Nanobody designs against the ATP synthase F1 epsilon subunit from Youngiibacter

Target sequence: MKTFKLRIVTSRGRLVKTDVESFSGYTTEGSFQILPDHSPIIAILKDTDFTYSENGVKKSIRLEGGIMKFKENRLTITAARGAAV

Starting nanobody (VHH) sequence: QVQLQESGGGLVQAGGSLRLSCAASGNTSSILYMGWYRQAPGKEREFVAGITSGGTAVADSVKGRFTISRDNAKNTVYLQMNSLKPEDTAVYYCAAWVDGSDYLYWGQGTQVTVSS

Predicted complex (target, then binder):
Amino acid sequence: MKTFKLRIVTSRGRLVKTDVESFSGYTTEGSFQILPDHSPIIAILKDTDFTYSENGVKKSIRLEGGIMKFKENRLTITAARGAAV
Amino acid sequence: QVQLQESGGGLVQAGGSLRLSCAASGNTSSILYMGWYRQAPGKEREFVAGITSGGTAVADSVKGRFTISRDNAKNTVYLQMNSLKPEDTAVYYCAAWVDGSDYLYWGQGTQVTVSS
């Protein structure tokens, strides 16, 4: 099963660092899903819940003030606040 | 690799306006994101507004009152702050996300004080 690296960082430190099959949610431009080998993108995230699949297990995380960058099969997110849902 | 300098803070009466500026220098062609954050005494730093090549966003608490914009020729991002309230009193920080970095670059901050 193809994966990409997910890293989520807040002002309080690293919240998530793992390999995932998908990452989904909303940007200010609408809904999105990141899959392995997605083209490069940077976007400002909505303050809402995001979902990702880790080893086939669906997980959720609340992010506020988030920005995401995908490049070279790595998704990096910096957010003002975050918590597992 | 990038230096950020905020300006435009000060004391203003409630209902007034201020325009903050953040001038970027150094490796500015690698900047992917610039944004404004604020921190009031005893509170966590919070997102205020941000801008990328794909668009802008503002926090719900300031929507309709604050606007972010960019002057590409000057490598400067602005925060227009209208209808200011005492609750907007904070140190306002500019931040930039540079390609190849895992961390935001931060300015030193500018104080905004809104008196009633």

The site lies mostly on the target's strands, where hydrophobic Ile42, Ile44 and Ile67 accompany Thr76, Thr78 and basic Arg7, Lys69, Lys71 and Arg74. Loops contribute Arg12, Thr28, Glu29 and Gly65. The starting nanobody meets the isoleucines with Leu32 and Tyr33 in CDR1, Thr52 and Ala57 in CDR2, and Trp97 in CDR3, while its Asp102 pairs with target Arg7. Numbering is sequential along each chain, not by an antibody scheme.

All structures and binding outcomes here are computed predictions, not experimental measurements. Each design applies nanobody substitutions to the current lead, initially the starting sequence, and is compared with it.

Design 1. Thr52Leu with Ser53Gly, both in CDR2, is inferior by the score. Leucine keeps threonine's contacts with target Ile42 and Ile44 and adds Ala43, while position 53 makes no lasting contact either way. The contacts leave the decline unexplained.

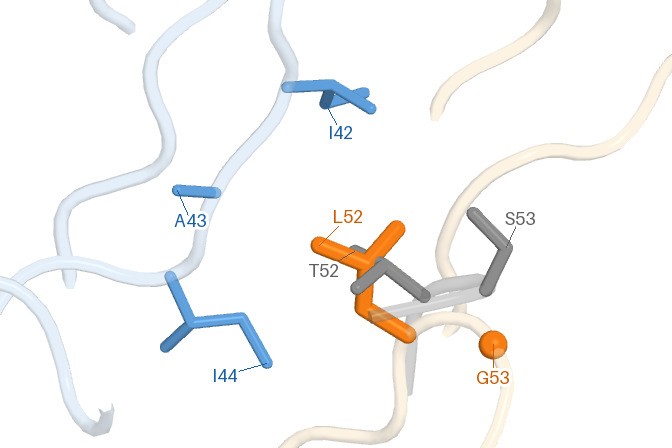
Thr52Leu and Ser53Gly near target Ile42, Ala43 and Ile44, with old side chains gray, new ones orange and target residues blue. The close-ups each come from a single predicted structure, whose polar contacts are dashed; the description keeps to bonds found in a majority of the models.

Design 2. Tyr33Asn is far inferior by the score. The tyrosine rests against target Ile44 and Ile67, whereas the variant cannot be placed reliably. A small polar amide is probably a poor replacement for a ring covering hydrophobic surface.

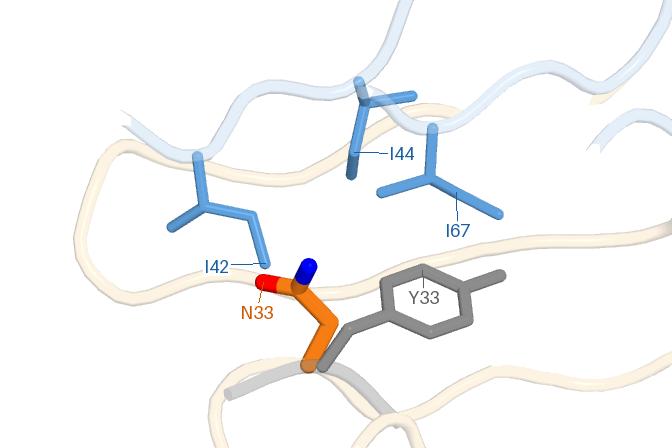
Tyr33Asn, overlaid on the earlier pose, with target Ile42, Ile44 and Ile67.

Design 3. Tyr33Trp, Gly50Asn, Gly54Asn and Asp99Glu together score far below the current lead, and no dependable pose emerges. In the lead, Tyr33 covers target Ile44 and Ile67, and Gly50 grazes Ile44. Enlarging both could crowd that patch, but none of the four substitutions is isolated.

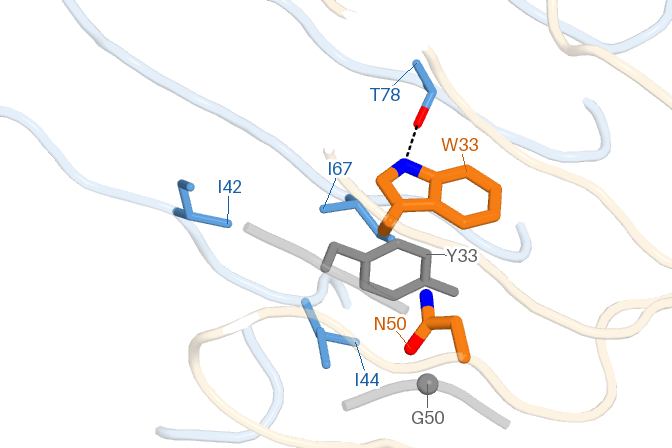
Tyr33Trp and Gly50Asn with target Ile42, Ile44, Ile67 and Thr78.

Design 4. Asp102Thr in CDR3 leaves the score about level, and the lead stands. Threonine gives up the salt bridge to target Arg7 but still lies against it and reaches Val9. The new nonpolar contact may offset the lost charge pair.

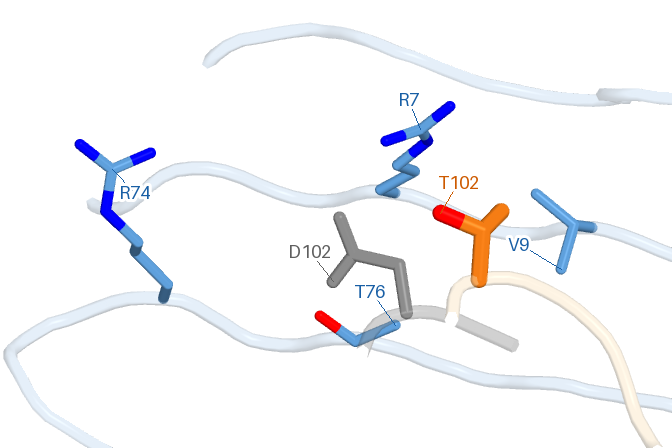
Asp102Thr with target Arg7, Val9, Arg74 and Thr76.

Design 5. Combining Thr52Tyr, Gly54His, Trp97Phe and Asp102Tyr gives an inferior score. Tyr52 gains a hydrogen bond to target Glu29, which His54 brushes. Phe97 lacks tryptophan's contacts with target Met68 and Thr76, and Tyr102 trades the Arg7 salt bridge for contacts with Val9 and Thr76. Either loss could outweigh the gains.

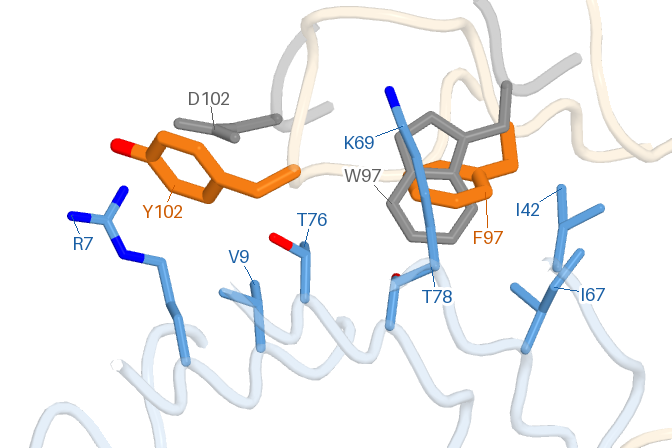
Trp97Phe and Asp102Tyr among target Arg7, Val9, Ile67, Lys69, Thr76 and Thr78.

Design 6. The CDR3 pair Ser101Glu and Leu104Phe is inferior by the score. Position 101 stays clear of the target, and phenylalanine meets target Thr78 as leucine does. Neither larger side chain finds a new partner, and the contacts show no cause for the drop.

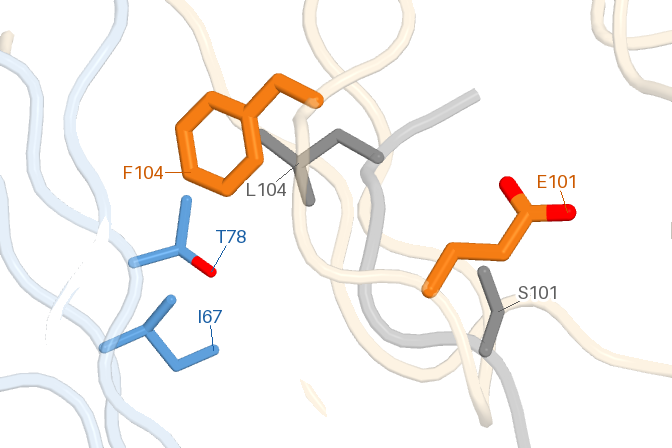
Leu104Phe and Ser101Glu with target Ile67 and Thr78.

Design 7. With Tyr33His and Asp99Arg, the score is far inferior and the pose uncertain. Histidine offers a smaller, more polar ring to target Ile44 and Ile67. Arginine puts positive charge where aspartate skims target Lys69 and Lys71. Either could be responsible.

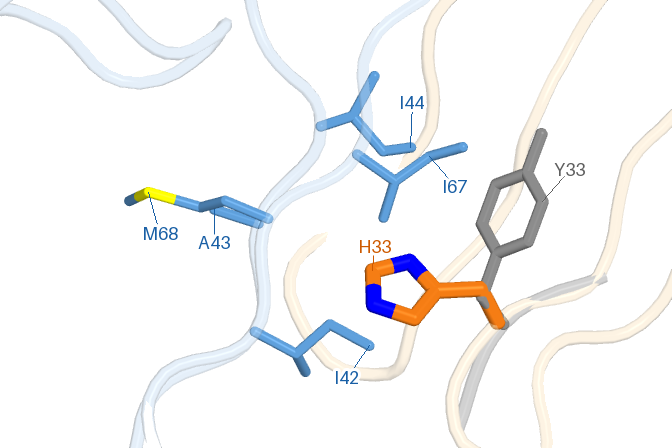
Tyr33His, overlaid on the earlier pose, with target Ile42, Ile44 and Ile67.

Design 8. Leu32Ala with Ala57Gly roughly ties the current lead and is not retained. Ala32 loses target Lys69 and only grazes Ile42, while Gly57 loosens contact with target Thr28 and Ile44. The two original side chains seem to contribute little.

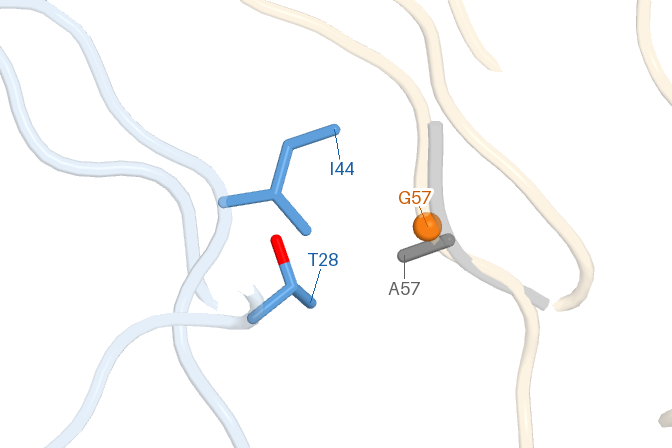
Ala57Gly beside target Thr28 and Ile44.

Design 9. Tyr103Leu in CDR3 makes no clear difference to the score. The tyrosine has no persistent partner, and leucine reaches target Val9. That small hydrophobic contact apparently adds little, and the lead keeps tyrosine.

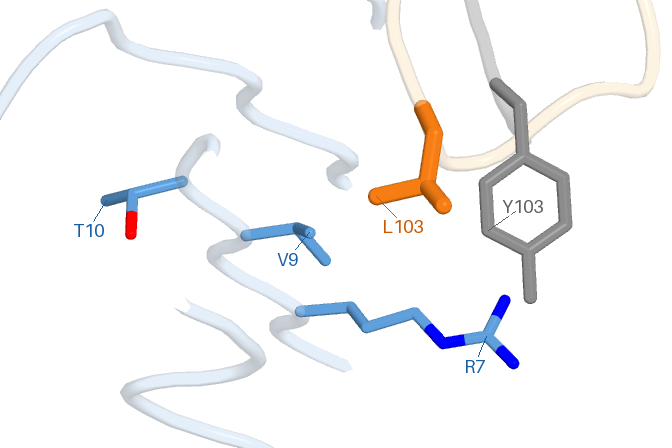
Tyr103Leu with target Arg7, Val9 and Thr10.

Design 10. By the score, Leu32Arg is inferior. Arginine loses target Lys69 and scarcely reaches Ile42. Alanine gives up the same contacts in design 8 without evident cost, so the likelier problem is a long, positive side chain near that lysine.

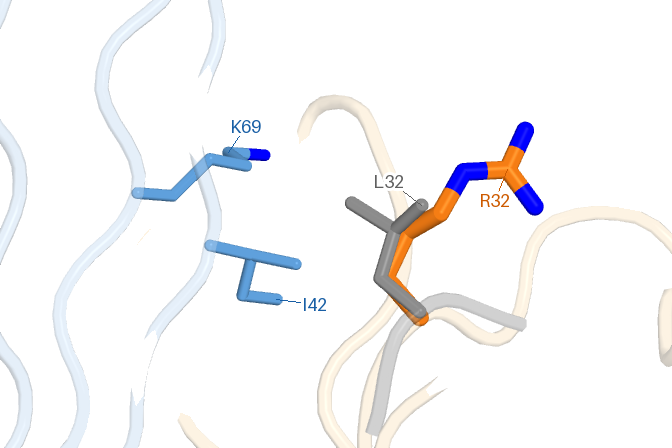
Leu32Arg with target Ile42 and Lys69.

Design 11. Val98Thr in CDR3 is superior by the score and becomes the current lead. Valine has no steady contact, but now Thr98, Asp99 and Ser101 all form backbone hydrogen bonds with target Lys69. Nanobody Asp102 also shifts its packing from target Arg7 to Thr76. Threonine is similar in size to valine, so its hydroxyl may act by favoring a loop shape that fits around the lysine.

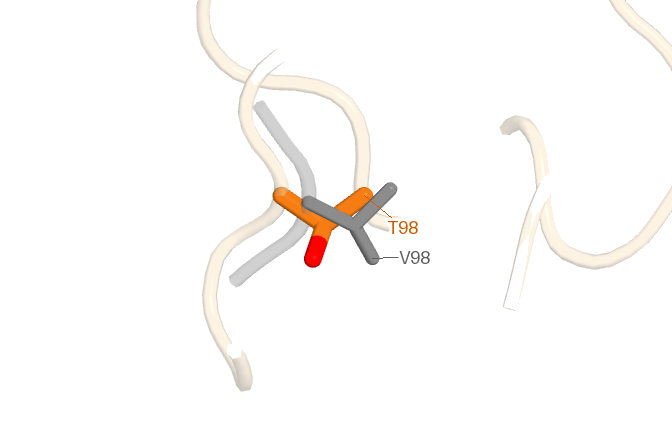
Val98Thr, with no target residue close enough to draw.

Design 12. Gly54Arg and Gly100Asp yield a superior score, and both enter the lead. Position 54 in CDR2 goes from no contact to a salt bridge with target Glu29. Asp100, like the glycine, only skirts target Lys69, and Asp102 loses its Thr76 contact. Both new charges complement their surroundings, so the credit cannot be divided.

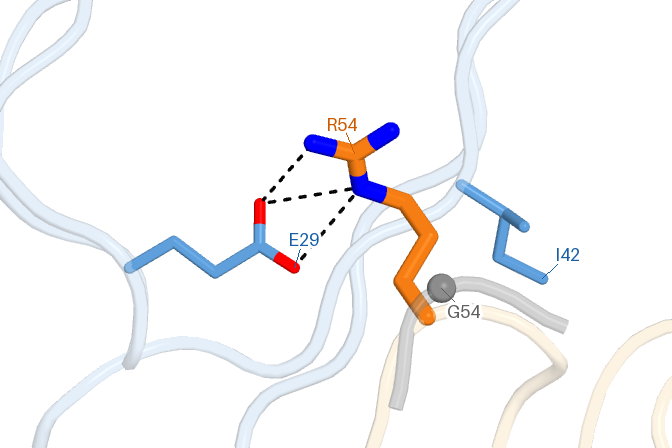
Gly54Arg with target Glu29 and Ile42.

Design 13. Tyr33Trp, this time alone, proves far inferior by the score. Tryptophan still meets target Ile44 and Ile67, and framework Tyr37 gains target Ala80, so the contacts do not explain the fall. With asparagine also scoring poorly, the position may need tyrosine's particular size and shape.

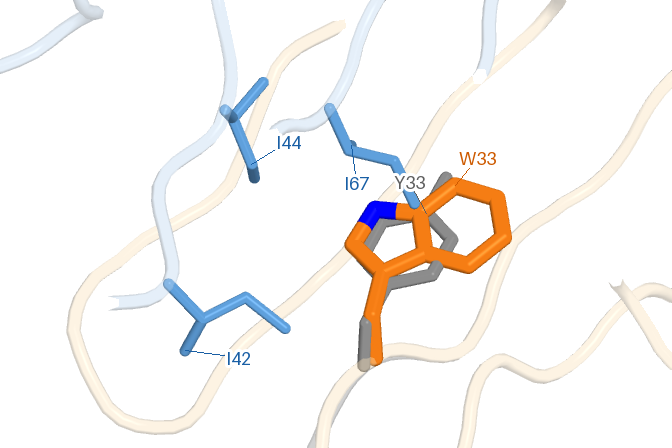
Tyr33Trp with target Ile42, Ile44 and Ile67.

Design 14. Tyr103Asp is superior by the score and is carried forward. Aspartate forms a salt bridge with target Arg7 where tyrosine has no partner. Neighboring Asp102 gains a backbone hydrogen bond to Arg7 and loses a salt bridge with target Arg74. Since leucine is neutral in design 9, the gain probably comes from charge rather than from removing the ring.

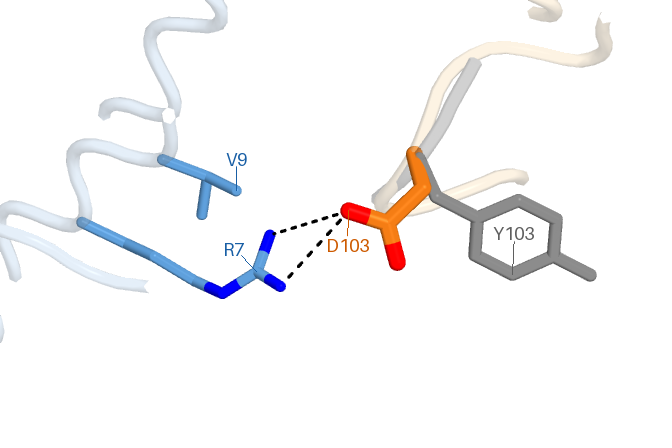
Tyr103Asp with target Arg7 and Val9.

Design 15. An inferior score follows Asp99Trp. Tryptophan preserves the backbone hydrogen bonds with target Lys69 and Lys71 and lies against both and Pro40, but forfeits aspartate's salt bridge to Lys71. Although nanobody Asp100 takes over that pairing, Trp97 loses target Ile77. This basic surface seems to suit an acid better than bulk.

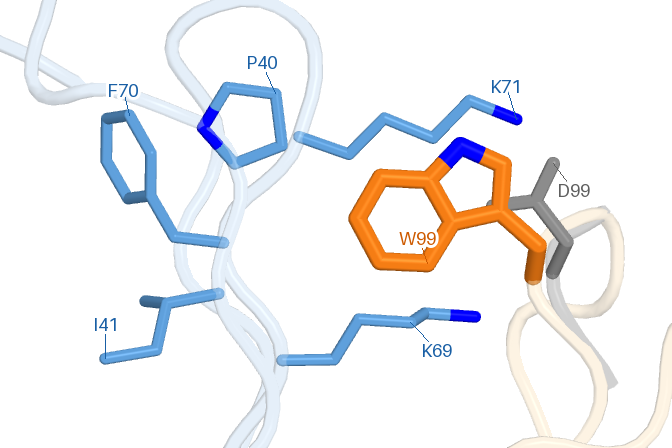
Asp99Trp with target Pro40, Lys69 and Lys71.

Design 16. Arg54Gly, Thr98Pro, Asp99Glu and Asp103Tyr make a design far inferior by the score. The salt bridges from positions 54 and 103 to target Glu29 and Arg7 disappear. Proline, which has no backbone NH and restricts loop shape, loses the hydrogen bond with target Lys69. Glu99 keeps the salt bridge to target Lys71 but not the backbone bond. These losses plausibly add up.

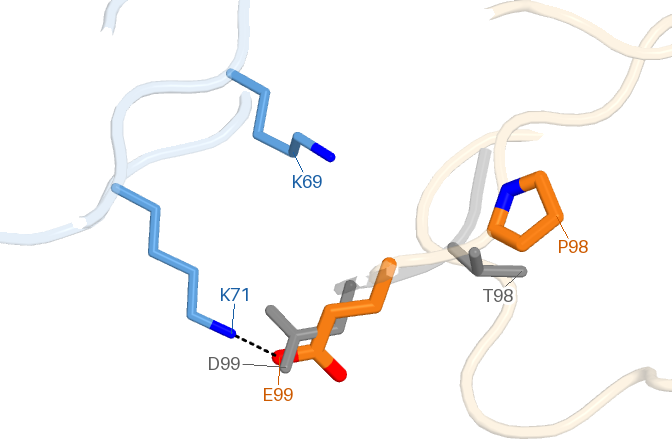
Asp99Glu and Thr98Pro with target Lys69 and Lys71.

Design 17. Gly55Ser, Ala57Gly, Val58Tyr and Trp97Leu are jointly superior by the score, and all four join the lead. Ser55 gains contact with target Glu29, Gly57 eases away from Thr28 and Ile44, and position 58 stays off the target. Leu97 keeps only target Lys69 from tryptophan's broad footprint. Meanwhile, nanobody Asp102 drops its backbone bond with Arg7, gains salt bridges to target Lys69 and Arg74, and meets Thr76. The smaller leucine may let CDR3 settle differently, though no variant tests it alone.

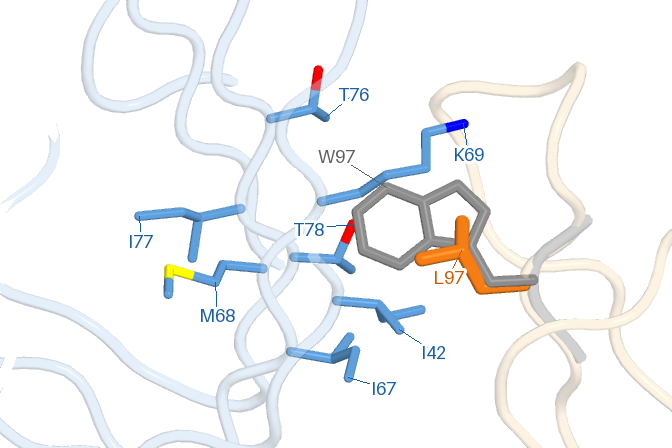
Trp97Leu with target Ile67, Met68, Lys69, Thr76, Ile77 and Thr78.

Design 18. Asp103Tyr scores as inferior to the current lead. Tyrosine exchanges the salt bridge with target Arg7 for contact with Val9. Nanobody Asp102 picks up Arg7, but Asp99 loses both its bonds to target Lys71, and Ser55 leaves Glu29. An acid at 103 appears to free the other aspartates for their own partners.

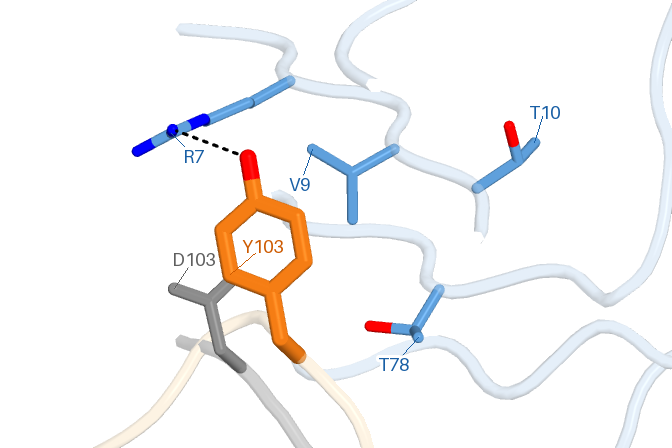
Asp103Tyr with target Arg7, Val9, Thr10 and Thr78.

Design 17 is the best overall, far superior to the start by the score and with a confidently predicted interface. It carries Gly54Arg, Gly55Ser, Ala57Gly, Val58Tyr, Trp97Leu, Val98Thr, Gly100Asp and Tyr103Asp.

Final sequence: QVQLQESGGGLVQAGGSLRLSCAASGNTSSILYMGWYRQAPGKEREFVAGITSRSTGYADSVKGRFTISRDNAKNTVYLQMNSLKPEDTAVYYCAALTDDSDDLYWGQGTQVTVSS

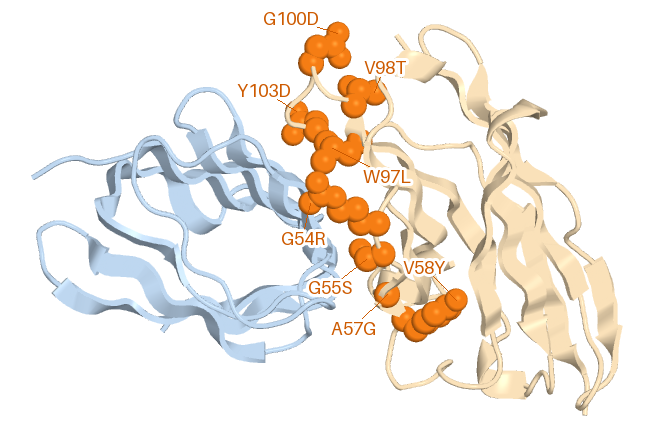
The final complex, with the target pale blue, the nanobody pale orange and side chains that differ from the start as orange spheres.

Against this target, the predictions favor a close-fitting hydrophobic contact alongside an acidic CDR3. Nanobody Tyr33 covers target Ile44 and Ile67, and every design replacing it is far inferior. Leu32, Thr52 and Leu104 add modest contacts with target Ile42, Ile44 and Thr78, respectively. From the framework, Phe47 meets target Gly65 and Glu44 pairs with Arg12.

In CDR3, the predictions favor threonine at 98, with backbone hydrogen bonds to target Lys69, and aspartates at 99 for Lys71 and 103 for Arg7. Asp102 pairs with target Lys69 and Arg74 in the final model, although threonine is tolerated there in the starting design. Position 97 need not be aromatic. Ser55 meets target Glu29, while Arg54's salt bridge to it does not persist in the final model.

The predictions argue against replacing Tyr33, placing arginine at 32, or exchanging the acids at 99 and 103 for aromatic rings. Extra bulk for the sake of more contacts generally brings no predicted gain.